The target is a cyclin-dependent kinase 2-interacting protein-like protein from the orb-weaver spiders (Araneidae), and the sequence used here may be a single domain of it. Its binding site is mostly helical, with an adjoining loop, and the binder is a 64-residue minibinder.

Target sequence: MSSKKLTGNKRIIHDSVVDLYNCIQKWKFLTSDCYSTVKSICLIKQNSLHDEDQNEAEEPISSFSELENLSCELLQKLKKLEAVAEKIRQIPRKLKSVRELSDLQQSTDENFDLELSKLSIICETSTEIEQMYTKEFKMKSNIAKEICILTKESQLTFFEAYWKYEPNIDREIVDSYLKRMIFILELHSQLS

Starting binder sequence: MKSERVKKFKKLLKRNPSKFVKAYLNLIIEADENEDDEELEEEVEIGFEVLEDGMKEERRRERR

The predicted pose of the binder on its target:
Amino acid sequence: MSSKKLTGNKRIIHDSVVDLYNCIQKWKFLTSDCYSTVKSICLIKQNSLHDEDQNEAEEPISSFSELENLSCELLQKLKKLEAVAEKIRQIPRKLKSVRELSDLQQSTDENFDLELSKLSIICETSTEIEQMYTKEFKMKSNIAKEICILTKESQLTFFEAYWKYEPNIDREIVDSYLKRMIFILELHSQLS
Amino acid sequence: MKSERVKKFKKLLKRNPSKFVKAYLNLIIEADENEDDEELEEEVEIGFEVLEDGMKEERRRERR
């Protein structure tokens, strides 16, 4: 009877960590897709700046229509990325709820205390990962608002790089935390 | 001196681009807050040159 209940909570924890891993892979795919649009916007803006240097002011109207289309495309893709970011945000909240329920059950079983310690580590590491992705999405949303109105080539180059390299996501830490959670849950053969 | 600093920046960008961009953003902010610090302004210029060269090289690799 107690193993059935522990199996149920272990299943939720297991599925949550798997979901987090999968969300992170989906994030990589979606940001790459967004980045293709960001590159197109930057290319058009850079070409417009070169035309301005060559004293050709009549070209901006055709570039504006194309920029408007690409901006709309970027915002549509960002909605998909936002959905993934929201899934990532919900995972540590669900894990914390499982932890709170487990704490209320209070047990003298030594294995039960060890499992609560493992769950606390998973809650902490998943929360830190979520905070990185929340910050990064906010930054990408801000870049999307500003990139079409930038007037300097250096600013365009920096924003393009910022999008690509995701400075709010520490890949070494994320990979280390995922490996730690995978090890704790004995998932290494499935996900590594 | 400049070539040595460029080498250090290139190594950092190649090894961990995400950390490079984060550090570069912080450098830009610090230089903006300290407008008369010529050393900080030079570091910003070096960092941008390295970043620009890296992005150009990646664009060449991605061409098809």
């Amino acid at each position: 009877m107690s193993s059935k209940k522990l199996t149920g909570n272990k299943r939720i924890i297991h599925d949550s960590v798997v979901d987090l891993y999968n969300c992170i892979q989906k994030w990589k795919f979606l940001t790459s897709d967004c980045y293709s649009t960001v590159k197109s916007i930057c290319l058009i803006k850079q070409n417009s700046l070169h035309d301005e240097d060559q004293n050709e002011a009549e070209e901006p109207i055709s570039s504006f229509s194309e920029l408007e289309n690409l901006s709309c495309e970027l915002l549509q893709k960002l909605k998909k990325l936002e959905a993934v970011a929201e899934k990532i945000r919900q995972i540590p909240r669900k894990l914390k709820s499982v932890r709170e329920l487990s704490d209320l059950q209070q047990s003298t079983d030594e294995n039960f205390d060890l499992e609560l310690s493992k769950l606390s580590i998973i809650c902490e590491t998943s929360t830190e990962i979520e905070q990185m992705y929340t910050k990064e999405f906010k930054m990408k949303s801000n870049i999307a608002k500003e990139i079409c109105i930038l007037t300097k080539e250096s600013q365009l180059t920096f924003f393009e790089a910022y999008w690509k390299y995701e400075p709010n996501i520490d890949r070494e830490i994320v990979d280390s935390y995922l490996k730690r959670m995978i090890f704790i849950l004995e998932l290494h053969s499935q996900l590594s | 001196m400049k070539s040595e600093r460029v080498k250090k920046f290139k190594k950092l960008l190649k090894r961990n681009p995400s950390k490079f961009v984060k550090a570069y953003l912080n450098l830009i902010i610090e230089a903006d807050e300290n407008e008369d610090d010529e050393e900080l302004e030079e570091e910003v210029e070096i960092g941008f040159e390295v970043l620009e060269d890296g992005m150009k090289e990646e664009r060449r690799r991605e061409r098809r």

The site has a hydrophobic, largely aromatic patch made of target Phe158, Ala161, Tyr162, Tyr165 and Pro167. In the starting design, binder helix 2 meets this patch through Pro17, Val21, Lys22, Tyr24 and Leu25, while its Ser18 hydrogen-bonds to the target backbone. Binder helix 3 lays Phe48, Leu51 and Met55 along the target helix, and its Glu58, Arg59 and Glu62 form salt bridges. All structures and outcomes described here are predictions, and none rests on a binding measurement.

Each design is made from, and compared with, the working design, meaning the best one so far. Edits always refer to binder residues.

## Design 1: Phe48→Asn

With Phe48→Asn, predicted binding is much weaker. The phenylalanine, on helix 3, rests against target Ser154 and Thr157, and the asparagine variant cannot be placed on the target with confidence. A short polar side chain may cover too little of this surface. The starting sequence remains the working design.

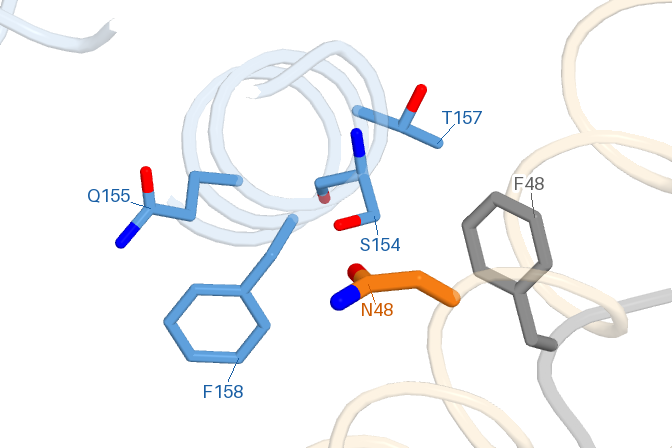
Phe48→Asn beside target Ser154, Gln155, Thr157 and Phe158, with the old side chain in gray, the new one in orange and target residues in blue. Only one of the repeated predictions is pictured each time, with dashes for its possible hydrogen bonds; the text goes by what most predictions agree on, which may be fewer bonds.

## Design 2: Met55→Tyr

Met55→Tyr is predicted to be very harmful. The methionine reaches from helix 3 to target Glu160, Ala161 and Tyr165, whereas tyrosine yields no reliable complex. A flexible chain probably fits among these residues more easily than a broad, rigid ring, and Met55 stays.

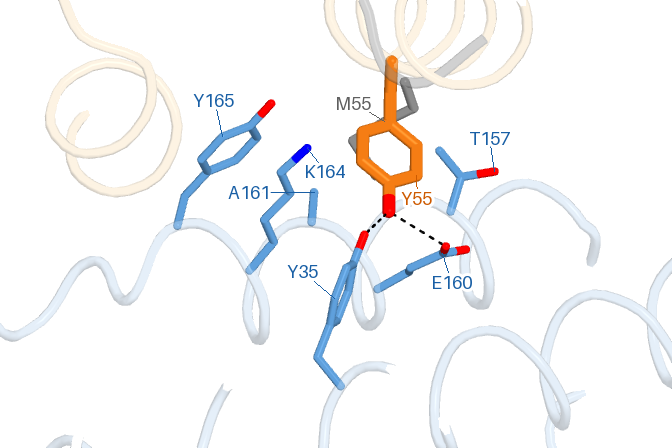
Met55→Tyr among target residues including Glu160, Ala161, Lys164 and Tyr165.

## Design 3: Leu13→Asp + Glu58→Arg

Together, Leu13→Asp + Glu58→Arg make predicted binding far weaker, and neither is kept. Leu13, on helix 1, only grazes target Tyr165, while Glu58 forms a salt bridge with target Lys164. The variant's position is uncertain. Arginine could repel the lysine and aspartate could unsettle the binder's own packing, but this design cannot separate the two effects.

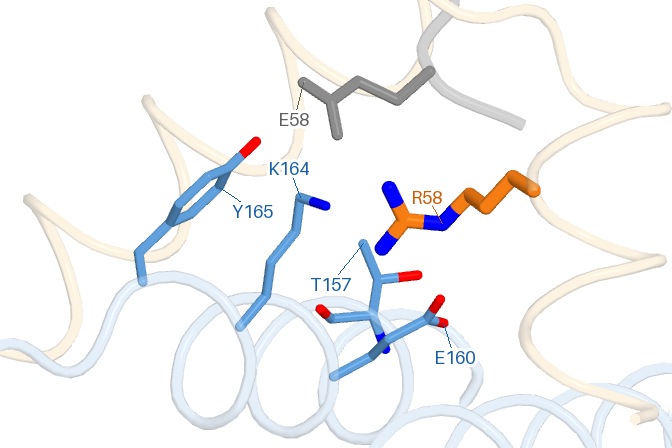
Glu58→Arg, overlaid on the earlier design's pose, near target Thr157, Glu160, Lys164 and Tyr165.

## Design 4: Glu52→Met

Predicted binding is much weaker after Glu52→Met, so the edit is dropped. Glu52, on helix 3, lies close to the like charge of target Glu153. A neutral side chain might be expected to relieve that repulsion, yet no dependable bound arrangement emerges. The contacts do not explain the loss.

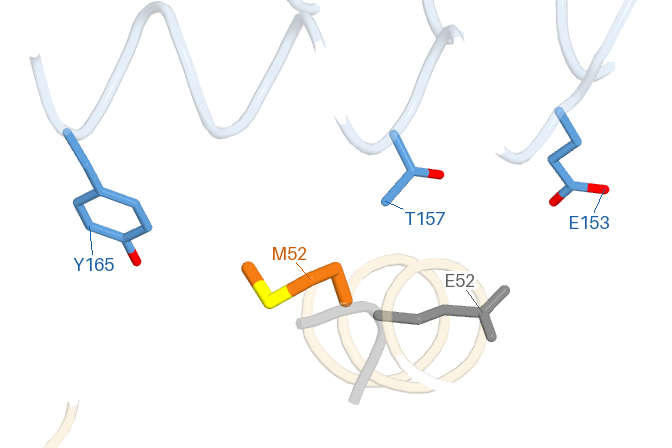
Glu52→Met, overlaid on the earlier pose, with target Glu153, Thr157 and Tyr165.

## Design 5: Glu58→Gln

Glu58→Gln is predicted to be strongly harmful. Glutamine has nearly the shape of glutamate but lacks the charge that pairs with target Lys164, and the binder no longer docks convincingly. This single edit suggests that the negative charge matters, which also fits design 3. Glu58 is retained.

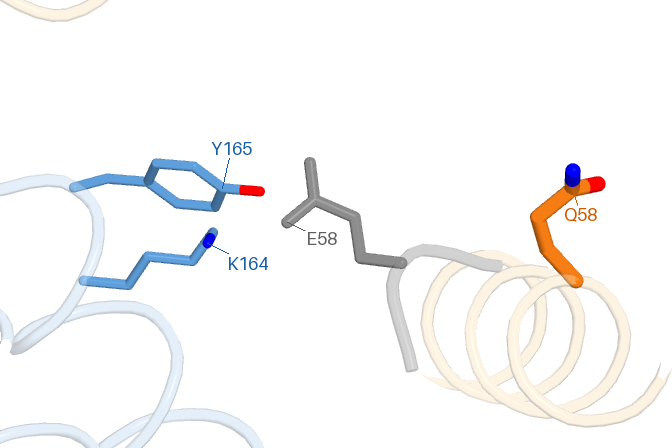
Glu58→Gln, superimposed on the earlier pose, beside target Lys164 and Tyr165.

## Design 6: Ile28→Leu

The edit Ile28→Leu gives far weaker predicted binding and is set aside. Ile28, on helix 2, has no consistent contact with the target, and the leucine variant has no trustworthy placement. No lost contact accounts for this, although moving the side chain's branch point might alter how the binder's helices pack.

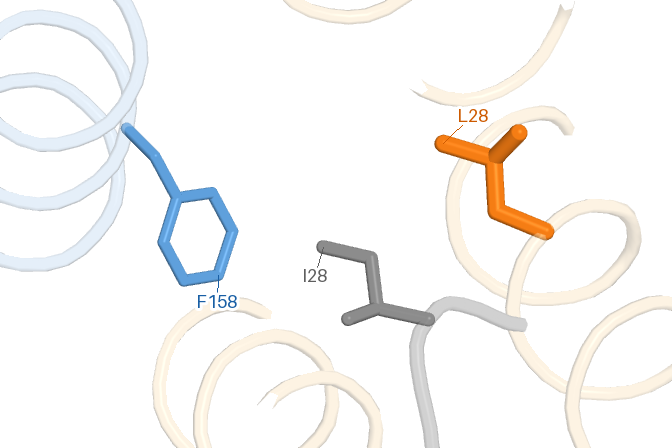
Ile28→Leu, overlaid on the earlier pose, near target Phe158.

## Design 7: Lys22→Glu + Phe48→Gln

The pair Lys22→Glu + Phe48→Gln is predicted to be harmless, though it brings no gain and is not carried forward. Lys22 lies against target Pro167, which the glutamate only brushes. Gln48 keeps the contact with target Ser154 but loses Thr157.

Elsewhere, binder Lys19 gains a salt bridge with target Asp170, binder Glu52 is no longer close to target Glu153, and binder Ser18 loses its hydrogen bond to the backbone of target Ile169. Glutamine may reach the target better than asparagine does, or the changes in charge interactions may offset a loss at position 48.

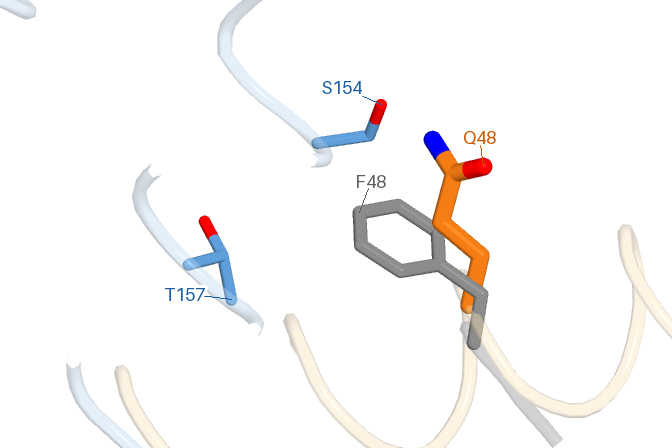
Phe48→Gln with target Ser154 and Thr157.

## Design 8: Phe48→Thr

Phe48→Thr leaves predicted binding much weaker. Without the ring that covers target Ser154 and Thr157, the complex is poorly defined. Threonine, like asparagine, is short and not especially suited to a helix, so either reach or helix stability could be responsible. The working design keeps Phe48.

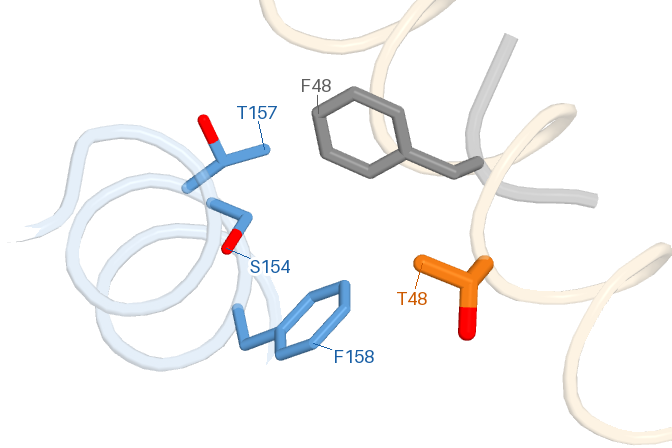
Phe48→Thr next to target Ser154, Thr157 and Phe158.

## Design 9: Leu25→Met

Predicted binding is essentially unchanged by Leu25→Met. From helix 2, leucine touches target Phe158 and Tyr162, while methionine touches Tyr162 and Pro167. Binder Phe48 now meets target Phe158, and binder Lys19 pairs with target Asp170. This looks like an even exchange of contacts, and the working design stays as it is.

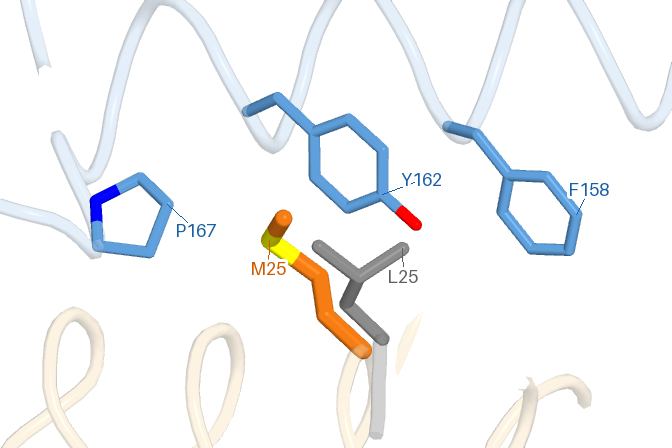
Leu25→Met with target Phe158, Tyr162 and Pro167.

## Design 10: Gly54→Phe

With Gly54→Phe, predicted binding is much stronger. The glycine, on helix 3, makes no lasting target contact, whereas the new ring sits against target Tyr165. Binder Ser18 also gains packing on that tyrosine, and binder Val21 reaches target Ala161. In exchange, binder Met55 leaves Tyr165 and Ser18 loses its hydrogen bond to the backbone of target Ile169.

The likely benefit is that an aromatic side chain fills unused space beside the tyrosine. Replacing glycine may also steady the helix. This becomes the working design.

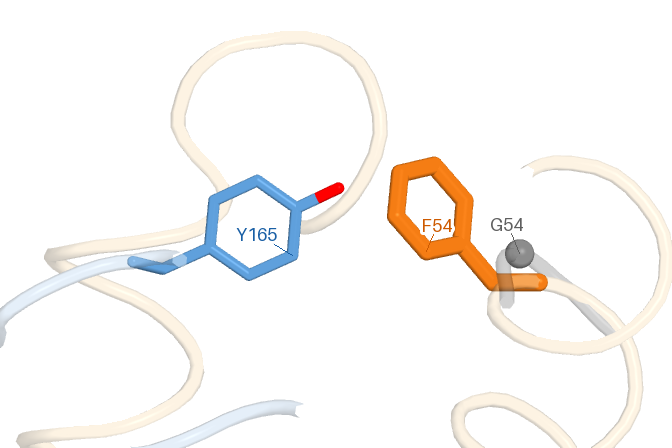
Gly54→Phe beside target Tyr165.

## Design 11: Asp32→Ala

Asp32→Ala is predicted to be very harmful and is not adopted. Asp32, on helix 2, has no regular partner on the target, yet the alanine variant cannot be docked reliably. The interface contacts offer no explanation, though a role within the binder's fold is possible.

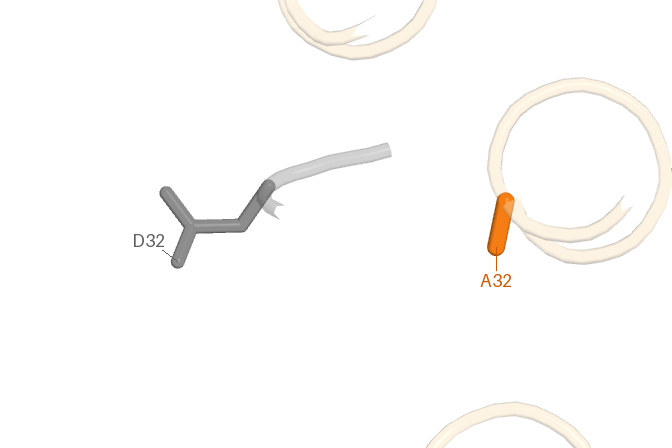
Asp32→Ala, overlaid on the earlier pose, with no target residue close enough to be drawn.

## Design 12: Leu25→Ile

Leu25→Ile makes predicted binding far weaker. Leucine nestles against target Phe158 and Tyr162, but its isomer gives no credible bound structure. Since both are hydrophobic and methionine is tolerated in design 9, branching next to the backbone is a plausible cause. The edit is discarded.

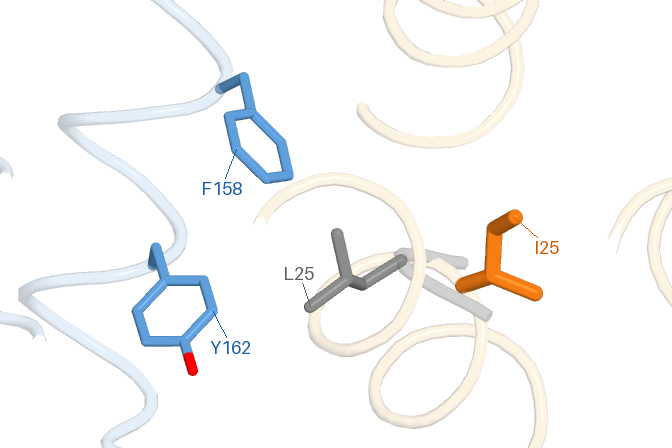
Leu25→Ile with target Phe158 and Tyr162.

## Design 13: Ile28→Leu + Glu62→Leu

The combination Ile28→Leu + Glu62→Leu is predicted to be strongly harmful, and neither edit is kept. Ile28 still lacks a persistent target contact, while Glu62, on helix 3, bridges to target Lys39 and Lys164. Leucine cannot make those salt bridges, and the variant's placement is unresolved. Because Ile28→Leu alone does badly in design 6, the loss cannot be pinned on position 62.

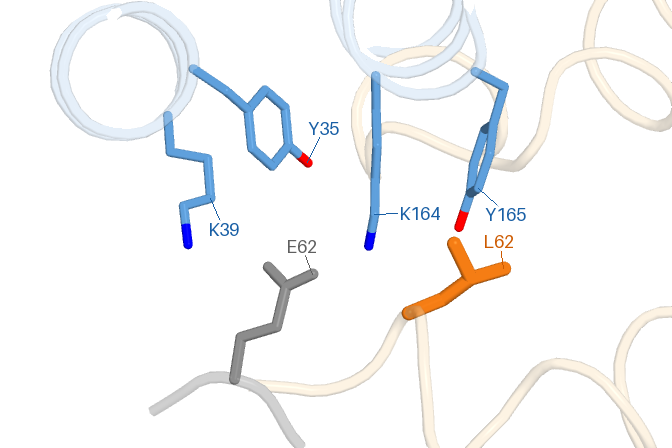
Glu62→Leu, superimposed on the earlier pose, near target Tyr35, Lys39, Lys164 and Tyr165.

## Design 14: Leu25→Gln

After Leu25→Gln, predicted binding is weaker. Glutamine stays against target Tyr162 and adds a hydrogen bond to it, but gives up leucine's contact with target Phe158. Binder Val21 also loses target Ala161. The hydrogen bond apparently does not repay the lost packing, and the working design is unchanged.

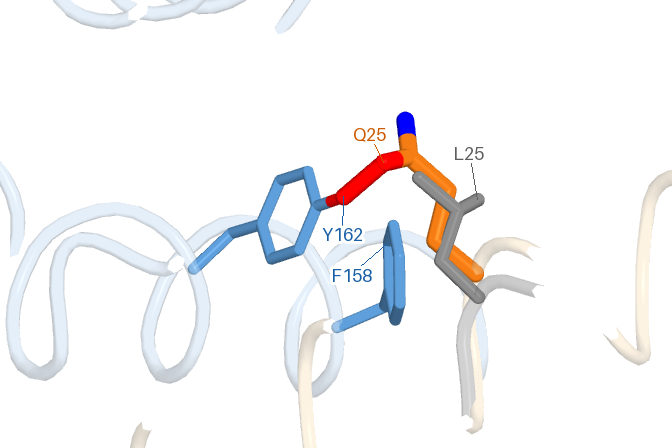
Leu25→Gln beside target Phe158 and Tyr162.

## Design 15: Tyr24→Leu + Glu52→Met

Tyr24→Leu + Glu52→Met is predicted to be helpful, and both edits join Phe54 in the working design. On helix 2, Leu24 preserves the tyrosine's contact with target Phe158. Met52 replaces a like-charge approach to target Glu153 with packing along Glu153, Ser154 and Thr157, and binder Phe48 gains contact with target Phe158.

Trading repulsion for packing is a reasonable explanation, but Glu52→Met alone is predicted to be very harmful in design 4. Its effect may depend on Leu24, Phe54 or both, and neither new edit can take the credit alone.

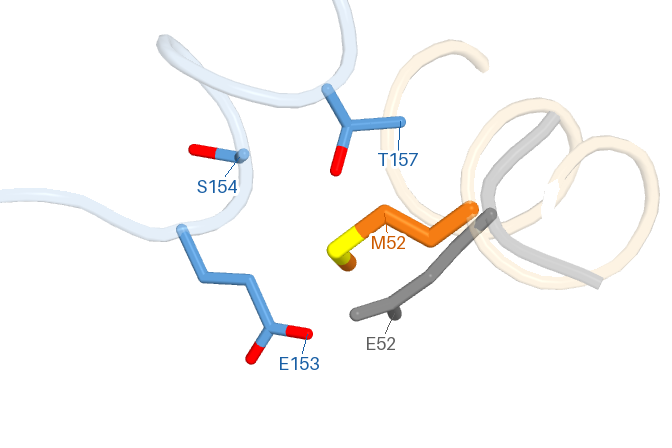
Glu52→Met with target Glu153, Ser154 and Thr157.

## Design 16: Leu25→His

Leu25→His gives stronger predicted binding and is kept. Histidine maintains leucine's contacts with target Phe158 and Tyr162 and adds a hydrogen bond to Tyr162. Its flat, polar ring seems to supply the bond that glutamine offers without sacrificing packing, although the two are tested in different working designs.

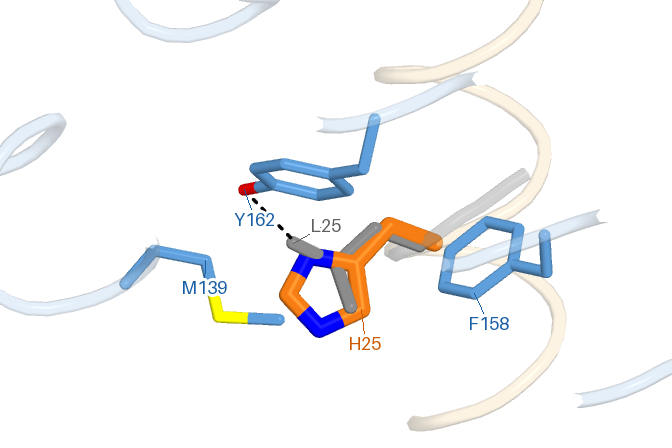
Leu25→His among target Met139, Phe158 and Tyr162.

## The resulting binder

Design 16 is the best overall. It carries Tyr24→Leu + Leu25→His + Glu52→Met + Gly54→Phe, its interface is modelled with confidence, and its predicted binding is much stronger than that of the starting design.

Final binder sequence: MKSERVKKFKKLLKRNPSKFVKALHNLIIEADENEDDEELEEEVEIGFEVLMDFMKEERRRERR

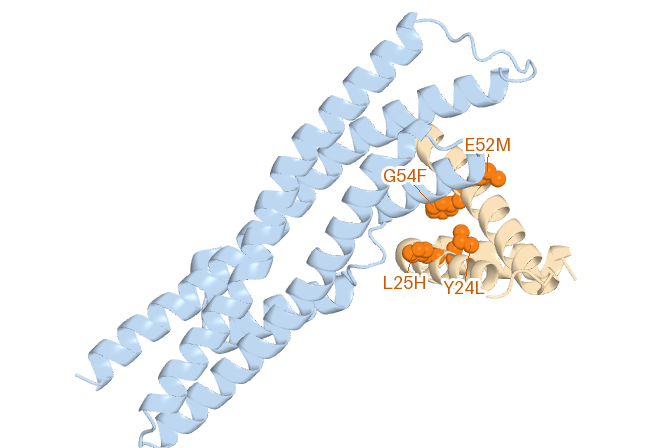
The whole final complex, with the target in pale blue, the binder in pale orange and the side chains that differ from the start as orange spheres.

## What the target wants from a binder

The predictions favor two helices that closely cover the target's aromatic patch. The largest gain comes from phenylalanine at binder position 54, against target Tyr165. At position 25 they favor histidine, which touches target Phe158 and Tyr162 and hydrogen-bonds to the latter. Leucine serves there too, as does methionine in the starting design, while glutamine does worse and isoleucine much worse.

Around these, binder Leu24, Ile28, Phe48 and Leu51 gather on target Phe158, and binder Pro17, Ser18, Val21 and Lys22 cover the region of target Tyr165 and Pro167. Flexible methionines at binder positions 52 and 55 follow the target helix, with Met52 supported only in the company of Leu24 and Phe54. The favored charges are complementary: binder Glu58 with target Lys164, binder Arg59 with target Glu160, and binder Glu62 with target Lys39 and Lys164. Of these, only Glu58 is tested alone.

The predictions argue against short polar residues at binder position 48, tyrosine at 55 and loss of the negative charge at 58. They also favor keeping binder Ile28 and Asp32, where modest edits carry a large predicted cost that direct target contacts do not explain.